# Mutating a minibinder against a GIY-YIG domain-containing protein

The starting design is an 86-residue minibinder that lays its third strand alongside a strand of its target, a GIY-YIG domain-containing protein.

Target sequence: MAVKFYYVYILFSLKDRKLYIGYTENLAARLNEHCHGKVRATKTRLPLILIHYEAFTDKKDAKSREKFLKSGFGRSQLKKALQHKLRSLKYGFL

Starting binder: SEEEIDEFVNALFQEIDQEGISKFLAIISHKDENGKDREVKFEQVLENGTKKEAKEKFREKLEELVDSGKVALENIERVTLAFEYN

Computed backbone of the complex, before any changes:
Amino acid sequence: MAVKFYYVYILFSLKDRKLYIGYTENLAARLNEHCHGKVRATKTRLPLILIHYEAFTDKKDAKSREKFLKSGFGRSQLKKALQHKLRSLKYGFL
Amino acid sequence: SEEEIDEFVNALFQEIDQEGISKFLAIISHKDENGKDREVKFEQVLENGTKKEAKEKFREKLEELVDSGKVALENIERVTLAFEYN
């Protein structure tokens, strides 16, 4: 029984104090790419920390989750769910 | 089996390389025996904050849930992990 995960992950930028939501099938490799400035969307936002991820066993479920979290409503729900953690990280402060 | 639990946990945690973790929240989303959506939530406070420590504590809890029949590995649809840092 081989286990395959599909990941939706959330990074917090220590530079701009905002979130990045991403999808990957190889989380370790993708985090390495972010860390080394190889991802266009985040290279100017380093350093980043991984604060949350969701490992799905179904690819369509993961892709649906990513799409939802990137929507305005989904981001709002996520910020509410993480409100205390984001407050301690000073989300949105410069 | 223990081997299946190990494979599940290795896959889940081999994709994480974070240190300085003071605690994590885990949510296991699964189908029960009747196909109904269920969640099991737990938190673990870490002393050393290493990936190895987080993985071991998650494994112990998962093994307990599987051994008690509360969760079947094949019925897990999502694992959520949220990290707190020092």

Binder Glu77, Val79, Leu81 and Phe83 form backbone hydrogen bonds with target Thr57, Ala55, Tyr53 and Ile51, respectively. The binder's first helix covers target Val3 and Phe5, and the following loop reaches target Tyr7 and Leu27. All structures and effects on binding here are computed, not measured.

Each variant is built from, and compared with, the best design so far, called the reference.

## Q18H

Binder Gln18, in a loop, grazes target Leu50. Checked in silico, Q18H looks like a wash. The histidine ring rests against Leu50, but the closer contact brings no evident benefit.

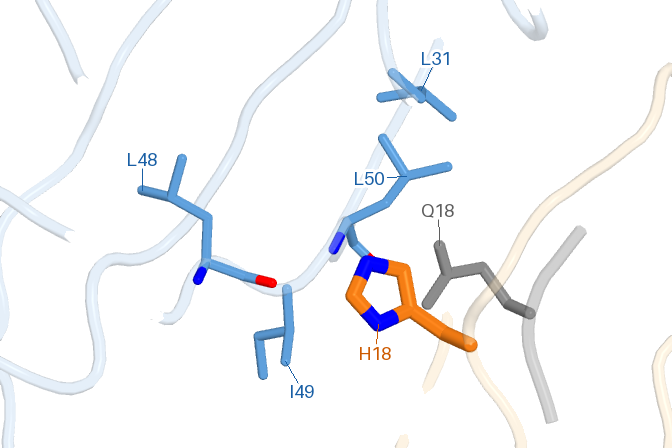
Q18H near target Leu31, Leu48, Ile49 and Leu50, with the old side chain gray, the new one orange and target residues blue. Here and below, any dashes link polar atoms that lie close in one sampled model; a bond that most other predictions lack is treated as absent in the text.

## I16V+F83L

Binder loop residue Ile16 skims target Leu50 and Tyr53, while strand residue Phe83 lies against both. Following I16V+F83L, the binder is predicted to hold about as tightly as the reference. Val16 meets Tyr53, while Leu83 loses that contact but keeps Leu50 and its backbone bonds. The two changes may offset each other.

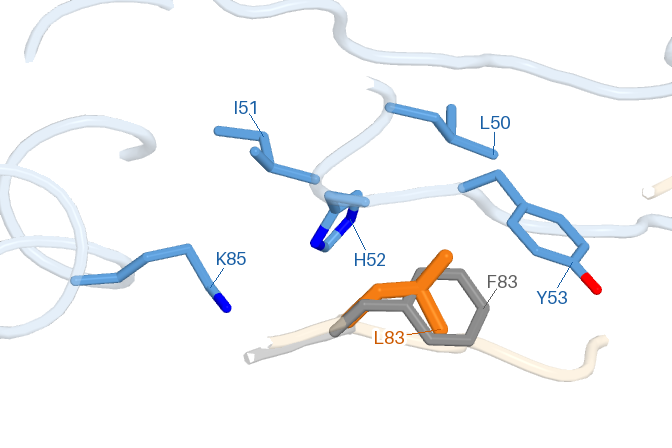
F83L beside target Leu50, Ile51, His52, Tyr53 and Lys85.

## I76L+F83R

Binder Ile76, just before the third strand, hydrogen-bonds through its backbone to target Thr57; Phe83 covers target Leu50 and Tyr53. If I76L+F83R were made, predicted binding would be severely compromised. The backbone bonds survive, but Arg83 loses Tyr53, and binder Arg78 stops leaning on target Glu54. A charge on this hydrophobic patch is plausibly costly, though either mutation could be responsible.

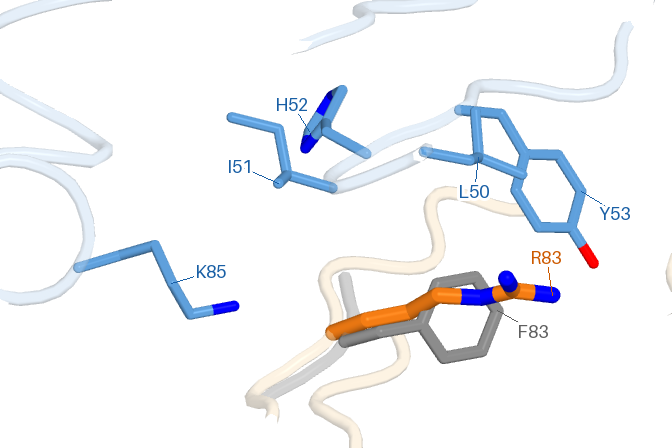
F83R beside target Leu50, Ile51, His52, Tyr53 and Lys85.

## R78F+L81E

On the binder strand, Arg78 contacts target Glu54 and Phe56, near the like-charged Arg65, and Leu81 lies against target Tyr53. In silico, R78F+L81E looks like a major downgrade. No reliable bound arrangement emerges, so new contacts cannot be read. Burying a carboxylate against Tyr53 may be unfavorable, as may losing the arginine.

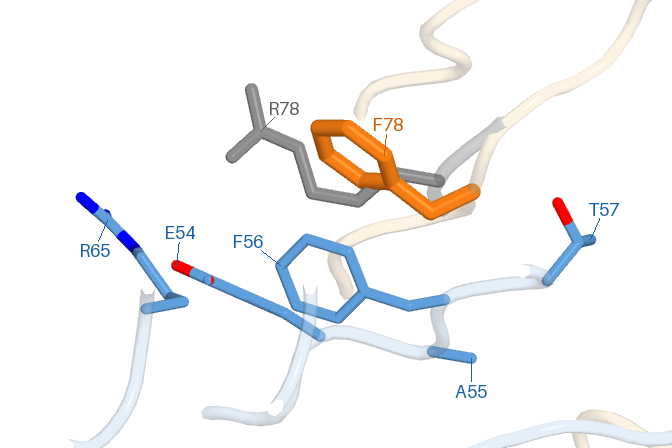
R78F, overlaid on the reference pose, near target Glu54, Phe56 and Arg65.

## A82T

Binder Ala82, mid-strand, only brushes target Ile51 and His52. Following A82T, the binder is expected to bind more tightly. Thr82 hydrogen-bonds to His52 and touches target Lys85, while binder Arg78 trades packing against target Glu54 for a salt bridge. The hydroxyl likely supplies a polar partner that alanine cannot. This variant becomes the reference.

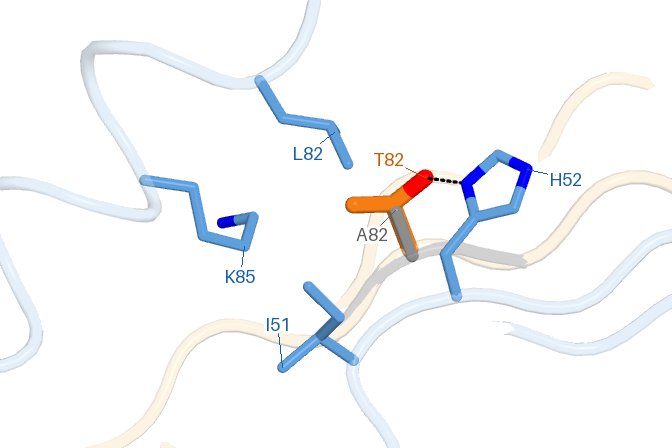
A82T among target Ile51, His52, Leu82 and Lys85.

## I76Q

In this reference, binder Ile76 makes only glancing contact with target Thr57. If I76Q were made, modelled binding would suffer greatly. Gln76 has a backbone hydrogen bond to Thr57, so the contacts do not explain the loss. Isoleucine may help support the binder's own fold.

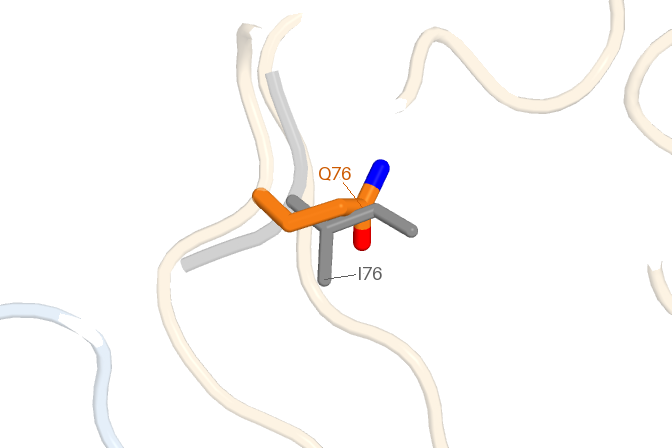
I76Q, with no target residue close enough to draw.

## T80S

Binder strand residue Thr80 sits against target Glu54. Computationally, T80S looks neutral. Serine keeps the contact, and binder Leu81 gains a backbone hydrogen bond to target His52. The threonine methyl seems dispensable, but the reference stands.

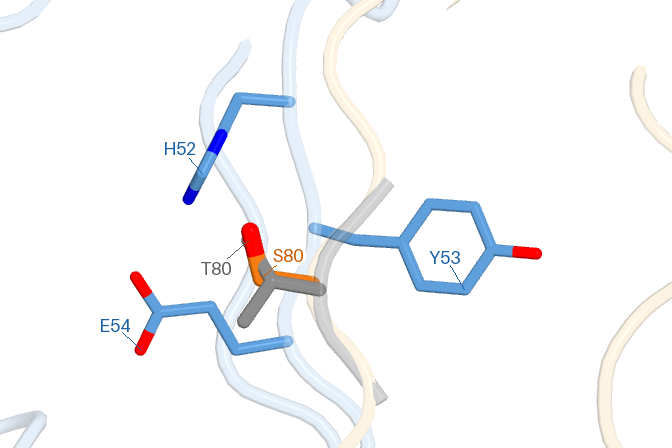
T80S beside target His52, Tyr53 and Glu54.

## S29D+T82D

Binder Ser29, in the first strand, has no lasting target contact; Thr82 engages target His52 and Lys85. Following S29D+T82D, tighter binding is predicted. Asp82 keeps the His52 hydrogen bond and forms a salt bridge with Lys85, Asp29 stays off the interface, and binder Ile16 gains contact with target Leu27. Charge pairing may help, but neither mutation can be credited alone. Both enter the reference.

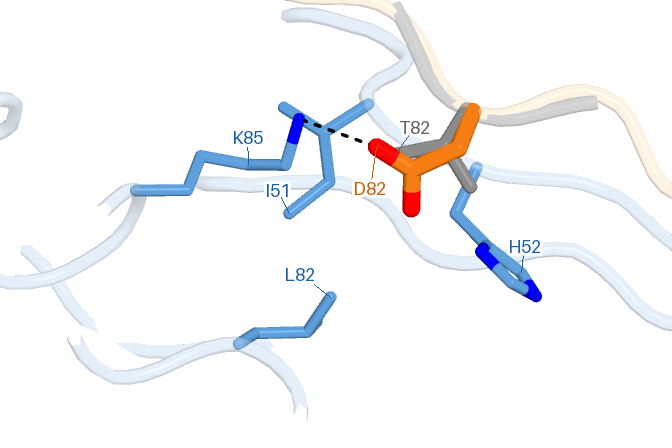
T82D among target Ile51, His52, Leu82 and Lys85.

## E77K

Binder Glu77 begins the third strand, pairing with target Thr57. If E77K were made, computed binding would be essentially untouched. Lys77 makes the same bonds, and because they use its backbone, the charge reversal probably matters little.

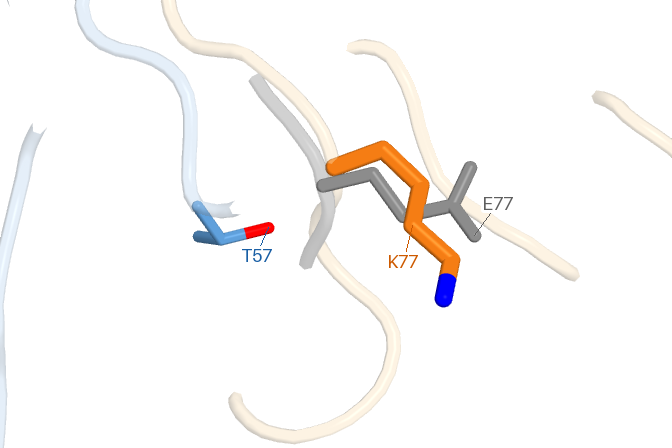
E77K next to target Thr57.

## K51M

Binder Lys51, in the second helix, lightly touches target Leu50 and Tyr53. Checked in silico, K51M looks like an upgrade. Met51 has no persistent target contact, leaving the gain unexplained, although removing a charge near a hydrophobic patch could help. The reference now includes K51M.

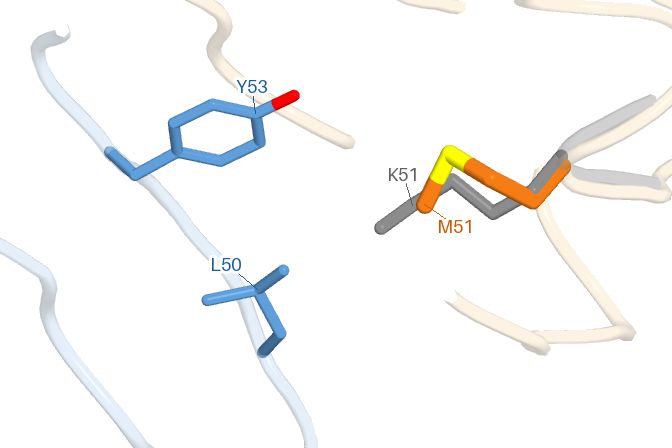
K51M near target Leu50 and Tyr53.

## Q18L+D82T

Binder Gln18 skims target Ile49 and Leu50, while Asp82 bonds to target His52 and Lys85. Following Q18L+D82T, predicted affinity stays level with the reference. Leu18 settles against Leu50, and Thr82 keeps the His52 bond but loses the salt bridge. Binder Glu84 gains contact with target Lys85, while binder Phe83 and Tyr85 lose target Leu50 and Ile51, respectively. Gains and losses may cancel.

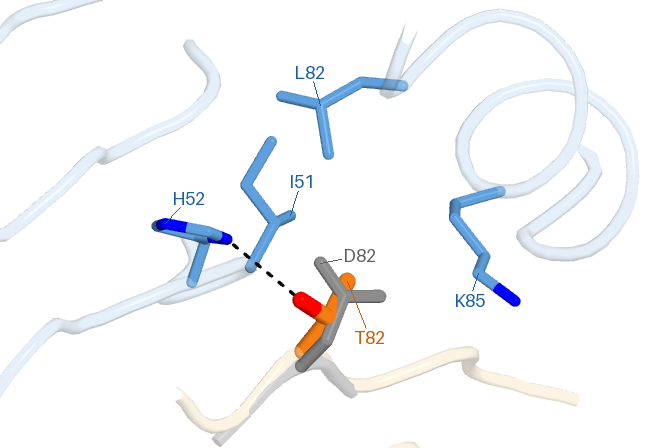
D82T among target Ile51, His52, Leu82 and Lys85.

## D82N

Binder Asp82 offers target His52 a hydrogen bond and target Lys85 an opposite charge. If D82N were made, binding would be expected to change little. The neutral amide hydrogen-bonds to both partners, suggesting that polarity matters more here than charge. The reference keeps aspartate.

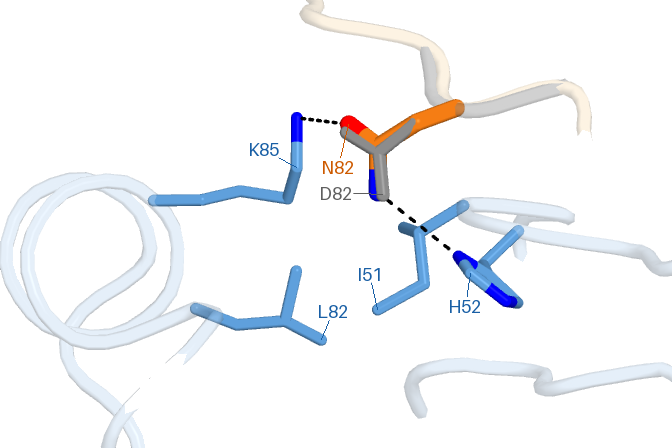
D82N among target Ile51, His52, Leu82 and Lys85.

## R78L+L81Q

Binder Arg78 forms a salt bridge with target Glu54 and leans on target Phe56; Leu81 meets target Tyr53. In silico, R78L+L81Q looks like a steep downgrade. The binder can no longer be placed with confidence. Losing the ion pair, making the Tyr53 contact polar, or both could account for this.

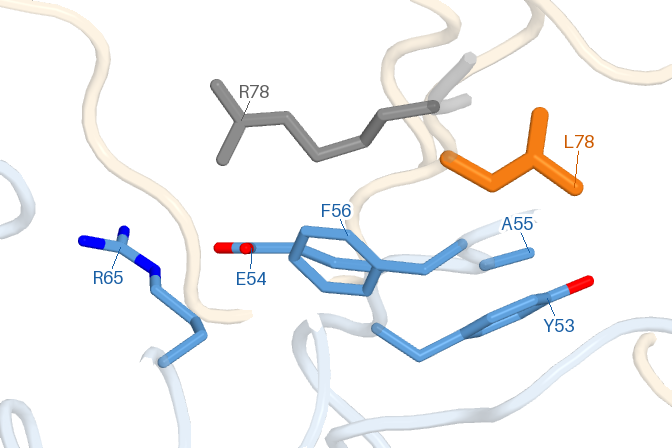
R78L, overlaid on the reference pose, near target Tyr53, Glu54, Phe56 and Arg65.

## A11E

Binder Ala11, in the first helix, touches target Val3 and Phe5, and its backbone bonds to target Tyr7. Following A11E, the binder is predicted to bind about as tightly as before. Glu11 preserves these contacts, perhaps because its charged tip can reach solvent.

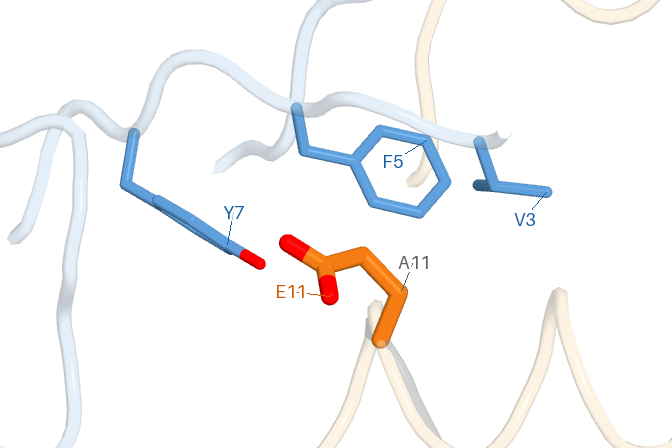
A11E beside target Val3, Phe5 and Tyr7.

## A11F+R78I

Binder Ala11 faces target Val3 and Phe5, while Arg78 spans target Glu54 and Phe56. If A11F+R78I were made, modelled binding would be weakened. Phe11 keeps alanine's contacts, and binder Ile16 gains target Leu50, but Ile78 retains only Phe56. The missing salt bridge is a plausible cause, though the bulk of Phe11 may contribute.

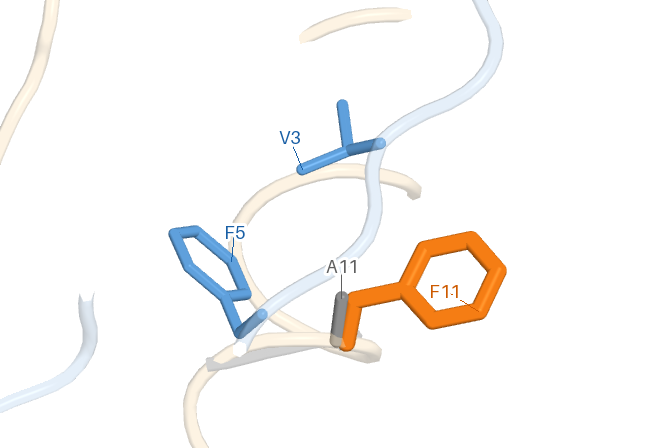
A11F beside target Val3 and Phe5.

## Y85I

Binder Tyr85, late in the third strand, covers target Ile49, Leu50 and Ile51 and hydrogen-bonds to the Leu50 backbone. Checked computationally, Y85I looks like an even trade. Ile85 touches only Ile49, but binder Gln18 now bonds to that backbone, possibly compensating. The reference is unchanged.

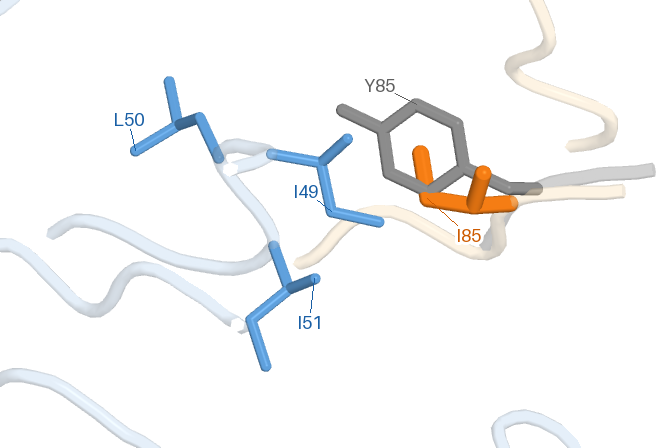
Y85I beside target Ile49, Leu50 and Ile51.

## S29D+K51M+A82D and the target's preferences

The best design carries S29D+K51M+A82D relative to the start. It is predicted to bind far better, with a confidently modelled interface.

Final sequence: SEEEIDEFVNALFQEIDQEGISKFLAIIDHKDENGKDREVKFEQVLENGTMKEAKEKFREKLEELVDSGKVALENIERVTLDFEYN

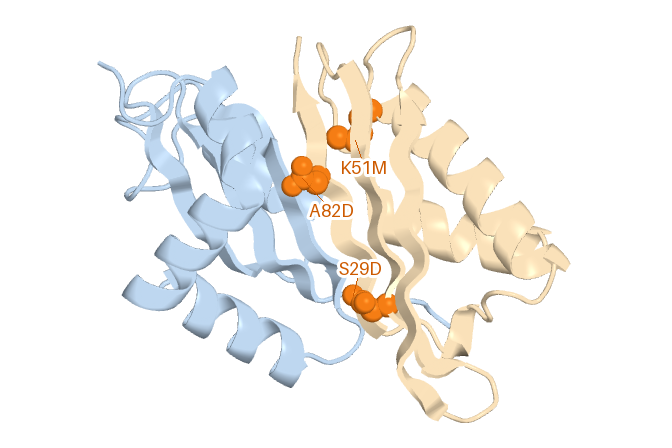
The final complex, with the target pale blue, the binder pale orange and the S29D, K51M and A82D side chains as orange spheres.

The predictions favor a binder strand, positions 77 to 85, paired with the target backbone from Ile51 to Thr57. Hydrophobic side chains at binder positions 81 and 83 cover target Tyr53 and Leu50, helped by binder Ile16. Position 82 suits a small hydrogen-bonding residue (aspartate, asparagine or threonine) facing target His52 and Lys85, and arginine at 78 complements target Glu54. Beyond the strand, binder Phe8 and Ala11 cover target Phe5, and binder Gln14 bonds to target Tyr7. Methionine is favored over lysine at binder position 51.

Binder positions 11, 18, 77, 80 and 85 tolerate the single mutations tried. The predictions argue against glutamine at 76 and, on the evidence of paired mutations only, against polar or charged residues at 81, arginine at 83 and hydrophobic replacements for Arg78.